How does a binder grip a row of β-strands where greasy and charged side chains lie next to each other? It has to cover the first kind without stranding the second away from water. That is the problem posed by our target, a DUF1830 domain-containing protein from Pleurocapsales.

The target sequence: MPLNEQVVIDQTVNNMLCYYVNSTSKTQLIQVTDDLKVYWKKIVFPQQRILFEAVPEFKLEIQNNQPENIRVTKTILCQKLKVN

The starting nanobody, numbered sequentially like the target: QVQLVQSGGGLVQAGGSLRLSCAASVRLSSIAIMGWYRQAPGKQRELVADILSSGSTNYADSGKGRFTISRDNAKNTVYLQMNRLKPEDTAVYYCHAEFASIRIDDAWGQGTQVTVSS

Structure prediction before any mutation:
């Protein structure tokens, strides 16, 4: 059995559906990471709701809107974003 | 690549109504959230309304009570009915589709201008 198929099957079993809403009046730059790798980035407009699959240990990180000094301003454990 | 094709929009007097349409290139059942956003000149794009695959709807305060989001699964189309339009509703309106998979980028429609004259 190929290693890639086994890893995908294991990740699929461990994945959970997460929900996030940008409750602020400001556009957010967000990313999902496990501290080793950024899995994706997204621009999320005010009040925009998103659904995504993640492992409980992944983190959703919100970046500031200052282009000359981009830094993470908030981090949320994806387990806390689980639907249900 | 999912495509969202918008129709509707245009110029209307205050108090009037418009219906926006957004046709998806895939079945709506494969889309987790469809929604409408708007962007006025010099402002950030903001939610107007969205609808989950379950049929659950959500409305921004600015259009609550005046706007209705709906869908027709057979036509793969989502609608925004806008009633009692005000000049402050003037904006470019965008259809949006969000997927419940990290492997599928969300999609945006091309935008349609809505202009409400006093």
């Amino acid at each position: 059995m190929p290693l890639n198929e086994q890893v995908v099957i294991d990740q699929t079993v461990n994945n959970m559906l997460c929900y996030y809403v940008n409750s602020t009046s400001k556009t957010q730059l967000i990313q999902v990471t496990d501290d080793l790798k950024v899995y994706w980035k997204k621009i999320v407009f005010p009040q925009q709701r998103i659904l995504f699959e993640a492992v409980p240990e992944f983190k959703l990180e919100i970046q500031n809107n200052q282009p000359e000094n981009i830094r993470v301003t908030k981090t949320i454990l994806c387990q806390k974003l689980k639907v249900n | 690549q999912v495509q969202l094709v918008q129709s509707g929009g245009g110029l209307v007097q205050a108090g009037g109504s418009l219906r926006l349409s957004c046709a998806a290139s895939v079945r709506l059942s494969s889309i987790a959230i469809m929604g409408w956003y708007r962007q006025a000149p010099g402002k950030q794009r903001e939610l107007v309304a969205d609808i989950l695959s379950s049929g659950s709807t959500n409305y921004a305060d600015s259009g609550k009570g005046r706007f209705t989001i709906s869908r027709d699964n057979a036509k793969n189309t989502v609608y925004l009915q806008m009633n009692r339009l005000k000049p402050e509703d003037t904006a470019v309106y965008y259809c949006h589709a969000e997927f419940a998979s990290i492997r599928i980028d969300d999609a945006w429609g091309q935008g349609t201008q809505v202009t409400v004259s006093s």

Every structure and outcome here is computed, and none has been confirmed by experiment. Each design is compared with the incumbent, the best so far, which changes only when it is beaten.

If we make the swap D50L in CDR2, does the binder hold on any differently? Yes, its predicted hold is far weaker. The binder's Asp50 forms a salt bridge with the target's Arg49. Leucine is similar in size but uncharged, and no reliable pose emerges, which suggests that the charge pair anchors the complex.

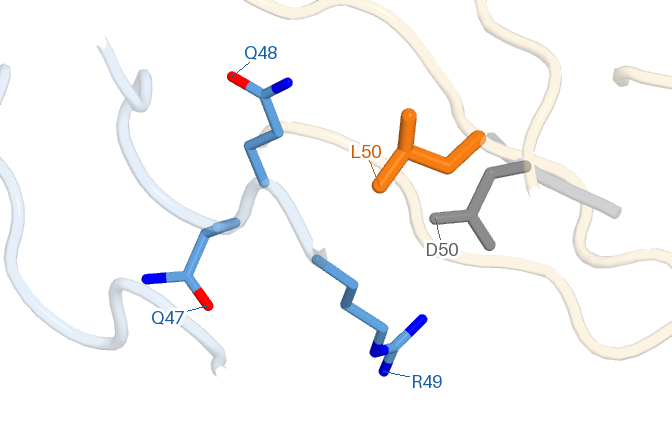
D50L beside target Gln47, Gln48 and Arg49, with the old side chain gray, the new one orange and the target's residues blue. The close-ups each come from a single predicted structure, whose polar contacts are dashed; the description keeps to bonds found in a majority of the models.

Suppose someone claims that D50G with I102S in CDR3 binds about as well as the incumbent. True or false? False; predicted binding is far worse, with no trustworthy pose. The swaps remove both the bridge to target Arg49 and the side chain resting on target Trp40, so we cannot divide the blame.

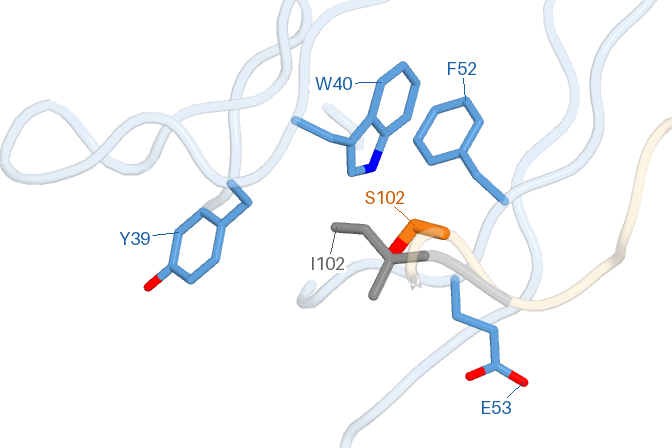
I102S, laid onto the earlier pose, near target Trp40, Phe52 and Glu53.

Would you keep L52I, in CDR2, or drop it? Either way, predicted binding hardly shifts. Leucine and its isomer both merely graze the target's Arg49, and the incumbent stays.

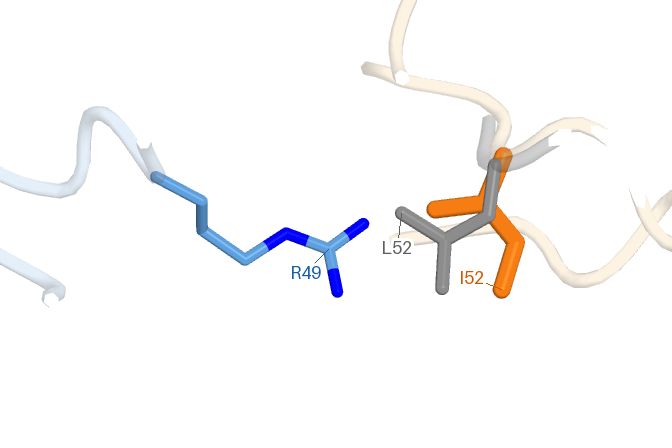
L52I beside target Arg49.

Does L52F, together with S101G in CDR3, change the hold? Yes, it is predicted to hold better, and becomes the incumbent. The binder's new Phe52 lies against target Tyr19 and Arg49, plausibly because a flat ring suits both aromatic and guanidinium neighbors. Gly101 brushes target Phe52 and Glu53, where serine had no steady contact. The pose shifts too, with binder Ile104 replacing Ile102 on target Trp40, so neither swap earns sole credit.

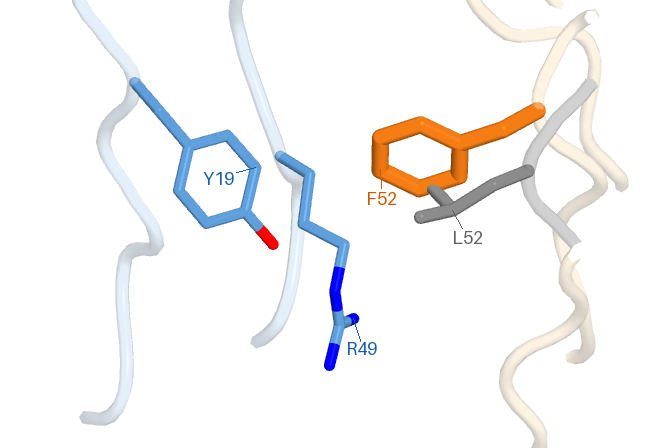
L52F with target Tyr19 and Arg49.

True or false: I102M leaves binding about equal? True, as modelled. Both side chains only skim the target's Glu53, and losing the contact between binder Gln44 and target Lys26 has no evident cost.

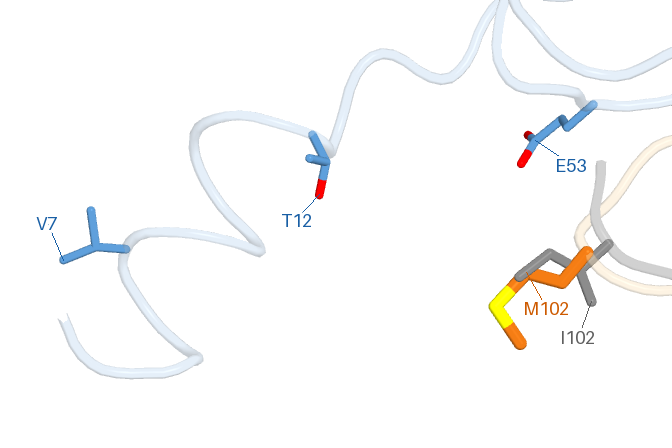
I102M near target Val7, Thr12 and Glu53.

Keep or drop the CDR3 pair G101P and I104M? It makes little predicted difference, so the incumbent stands. Proline settles against target Glu53, which glycine only brushed, while methionine gives up isoleucine's contact with target Trp40. Gain and loss may cancel.

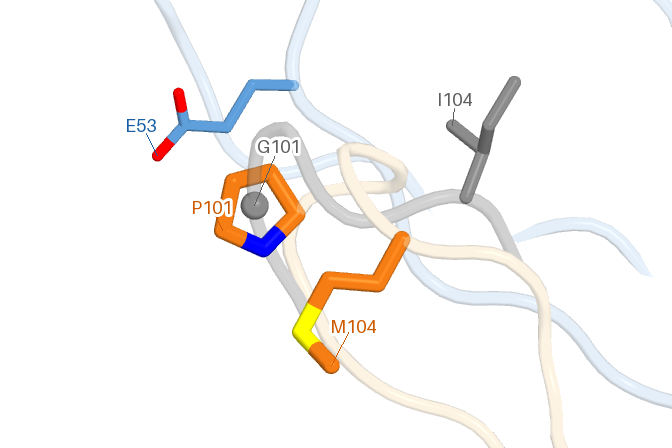
G101P and I104M with target Glu53, the old binder laid onto the new pose.

What happens to the hold with I33P in CDR1 plus I102L? It weakens greatly in the prediction. Binder Ile33 sits on target Arg49 and Leu51, which proline scarcely reaches, and the backbone hydrogen bond from binder Leu47 to target Pro46 disappears. Leu102 gains contact with target Asn15 and Glu53, but the additions do not compensate. Proline is the likelier culprit, though it is not tested alone.

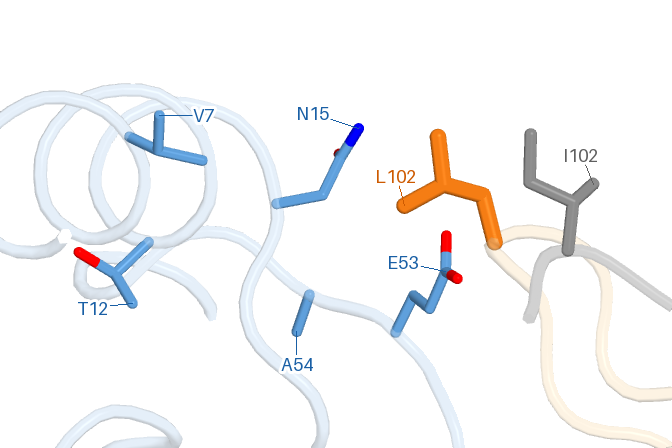
I102L near target Asn15, Glu53 and Ala54.

Is it true that D50V with I102L matches the incumbent? No; predicted binding is far worse, and no convincing pose forms. The old Ile102 contributed little contact, whereas valine at 50 cannot pair with target Arg49. That again points toward the salt bridge.

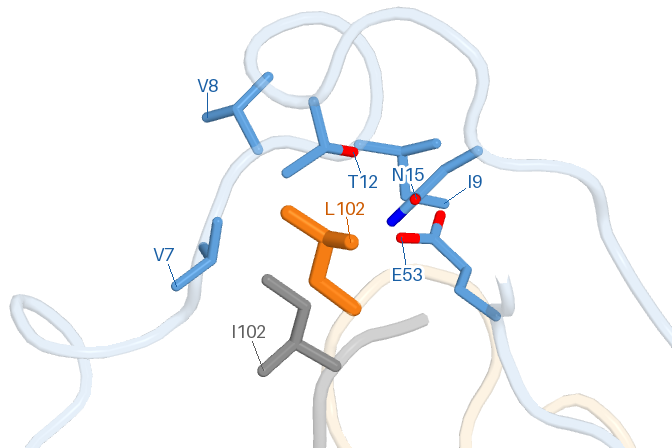
I102L, laid onto the earlier pose, near target Ile9, Asn15 and Glu53.

Would you keep I33V with I104N? Drop it; predicted binding suffers. The shorter valine retains target Leu51 but lets go of Arg49. Asparagine still meets target Trp40 and adds Lys42, though burying its amide could carry a cost. Either swap might be responsible.

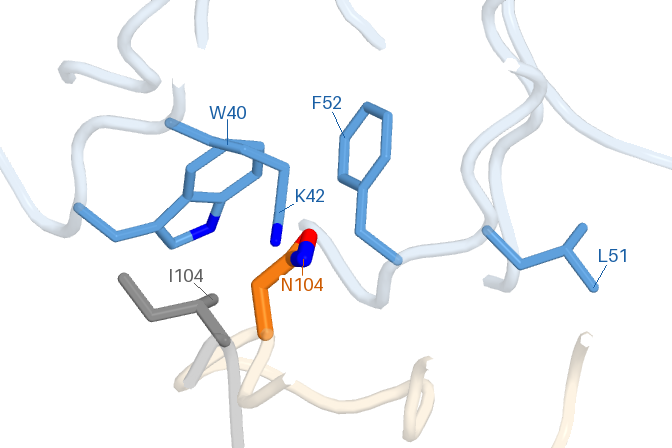
I104N near target Trp40, Lys42 and Leu51.

If we swap in F52T, is the hold any different? Yes, the modelled binder loses hold. Threonine leaves target Tyr19 and hardly reaches Arg49, which binder Asn58 also abandons. A new hydrogen bond from binder Asp105 to target Gln6 does not make up for this. With the swap isolated, we have good reason to think the ring matters.

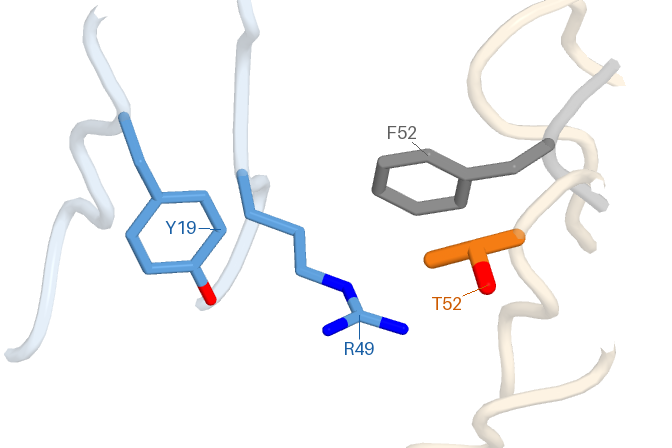
F52T with target Tyr19 and Arg49.

Consider the claim that I102M with D106Y binds as well as the incumbent. Does it stand? No, the design is predicted to bind worse. Met102 rests on target Ile9 and Glu53, but tyrosine trades the binder's CDR3 salt bridge to target Lys42 for a glancing touch. Since I102M alone was neutral, the lost bridge is the probable cause.

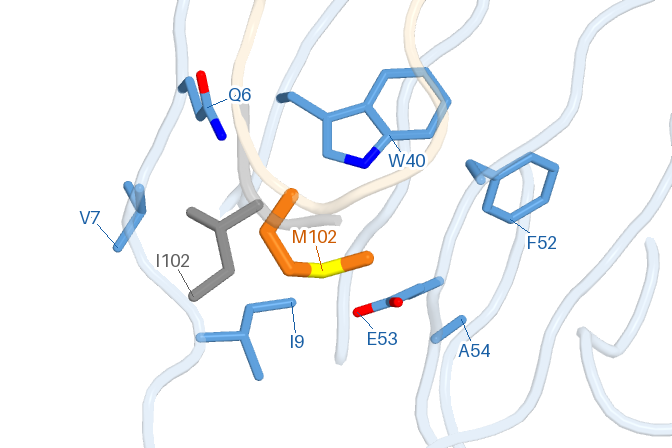
I102M near target Ile9, Trp40 and Glu53.

Should we keep E98K, in CDR3? Drop it; predicted binding collapses, leaving no dependable pose. Binder Glu98 pairs with target Lys42, lies against Ile50 and hydrogen-bonds to the backbone of Leu51. Lysine cannot accept that bond and probably repels Lys42.

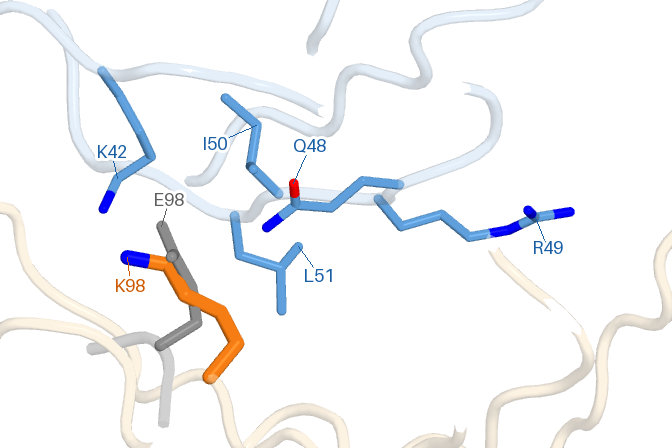
E98K near target Lys42, Ile50 and Leu51.

Does I104A alter the grip? Yes, the predicted grip improves, and we have a new incumbent. Alanine keeps isoleucine's contact with target Trp40, adds Lys42 and hydrogen-bonds to that lysine through its backbone. Binder Gly101 and Ile102 gain backbone hydrogen bonds to target Glu53 and Trp40, while binder Gln44 bonds to the backbone of target Ser25. Less bulk apparently lets CDR3 sit closer.

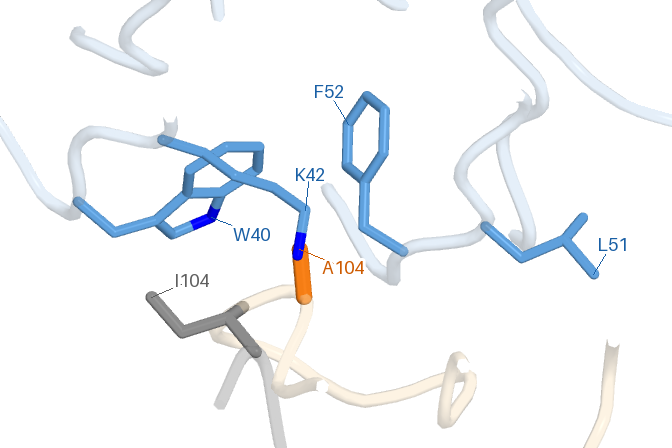
I104A near target Trp40, Lys42 and Leu51.

True or false: I33W with H96V in CDR3 binds about equally? False; the prediction is far worse and yields no credible pose. Tryptophan may overcrowd the space that binder Ile33 fills against target Arg49 and Leu51. Binder His96 only grazed target Gln48, but its replacement cannot be cleared of blame.

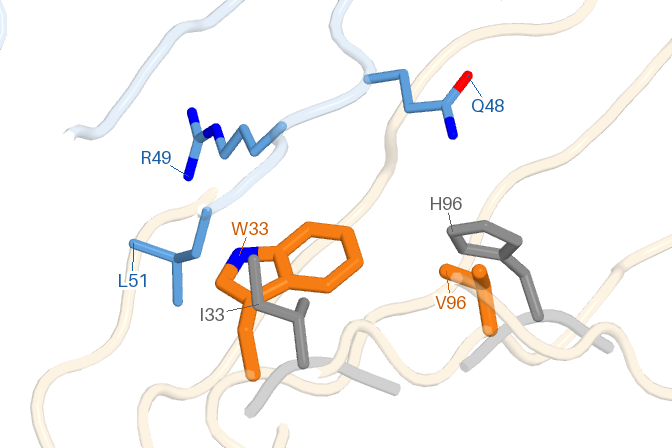
I33W and H96V near target Gln48, Arg49 and Leu51.

Would you keep E98N with I102M? Keep it; predicted binding improves, and it takes over as incumbent. Asparagine gives up the bridge to target Lys42, which binder Asp106 still serves, and hydrogen-bonds to the backbone of target Leu51. Met102 retains the backbone bond to target Trp40 and adds contact with Glu53 and Phe58, while binder Ala32 meets target Leu51. The credit stays shared, since methionine was neutral only in an earlier background.

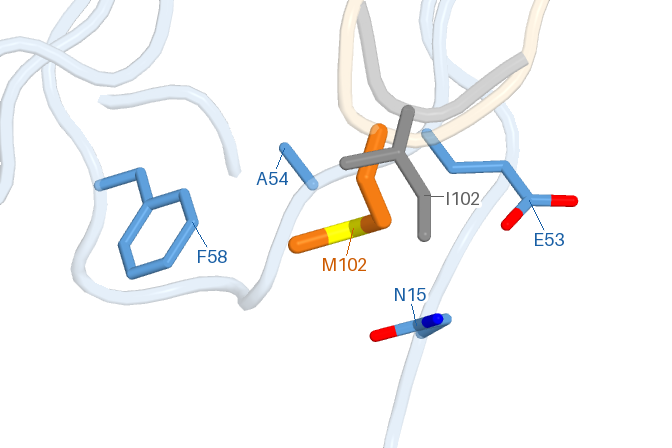
I102M near target Asn15, Glu53 and Phe58.

How does the hold respond to A32W in CDR1 with N98L? It falls sharply in the prediction. Tryptophan extends from target Leu51 to Tyr19, and leucine covers target Arg49, Ile50 and Leu51, but asparagine's hydrogen bond is gone. The pose shifts, pulling binder Ile33 off target Ile50 and Leu51 and breaking the Leu47 bond to target Pro46. The added bulk seems to displace a good fit.

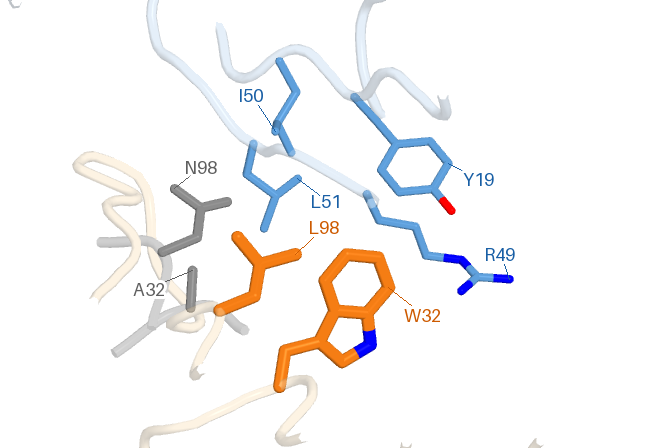
A32W and N98L with target Tyr19, Arg49, Ile50 and Leu51.

Can we say that D50W with F52V equals the incumbent? We cannot; it is predicted to bind far worse. Tryptophan leans on target Arg49 without balancing its charge, and valine loses the ring's contacts with target Tyr19, Arg49 and Leu51. Binder Ala32 and Ile33 lose contacts as well. Both swaps remove features that earlier designs suggest are important.

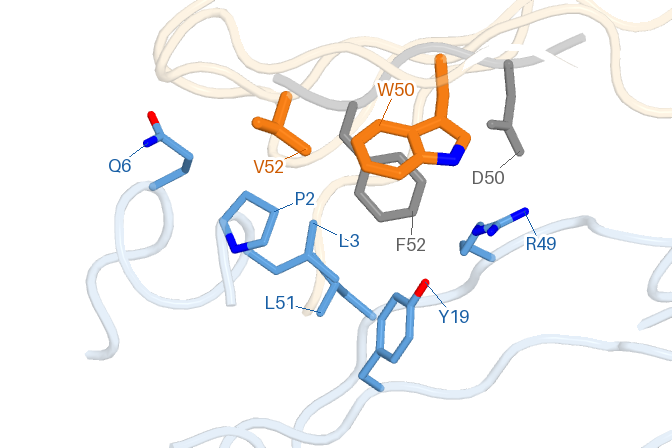
D50W and F52V near target Tyr19, Arg49 and Leu51.

The best design overall carries L52F, E98N, S101G, I102M and I104A, and is predicted to bind far better than the start, with a confidently modelled interface.

Its sequence: QVQLVQSGGGLVQAGGSLRLSCAASVRLSSIAIMGWYRQAPGKQRELVADIFSSGSTNYADSGKGRFTISRDNAKNTVYLQMNRLKPEDTAVYYCHANFAGMRADDAWGQGTQVTVSS

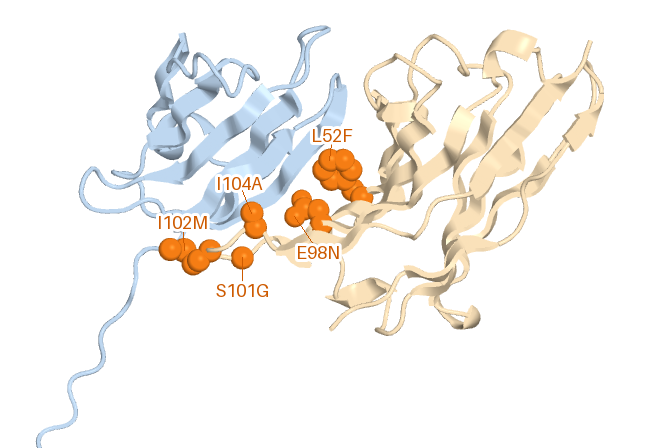
The final complex, with the target pale blue, the binder pale orange and the side chains changed from the start as orange spheres.

So what does this target want? Around its Arg49 and Leu51, the predictions favor an acid at binder position 50, an aromatic ring at 52 that also reaches target Tyr19, and isoleucine at 33. In CDR3 they favor an acid at 106 for target Lys42, a neutral hydrogen-bonding side chain at 98, and a small one at 104, where alanine accompanies backbone bonds to target Trp40, Lys42 and Glu53. Position 102 is more forgiving, accepting isoleucine or methionine. The binder's framework supplies the rest, with Tyr37, Gln44, Arg45, Leu47 and Trp108 meeting the target around Thr27 and from Phe45 to Gln48.

The predictions argue against removing the acids at 50 and 106, shrinking the ring at 52 or placing a positive charge at 98. Tryptophan at 32 or 33 and proline at 33 are also suspect, though each appears only alongside another swap.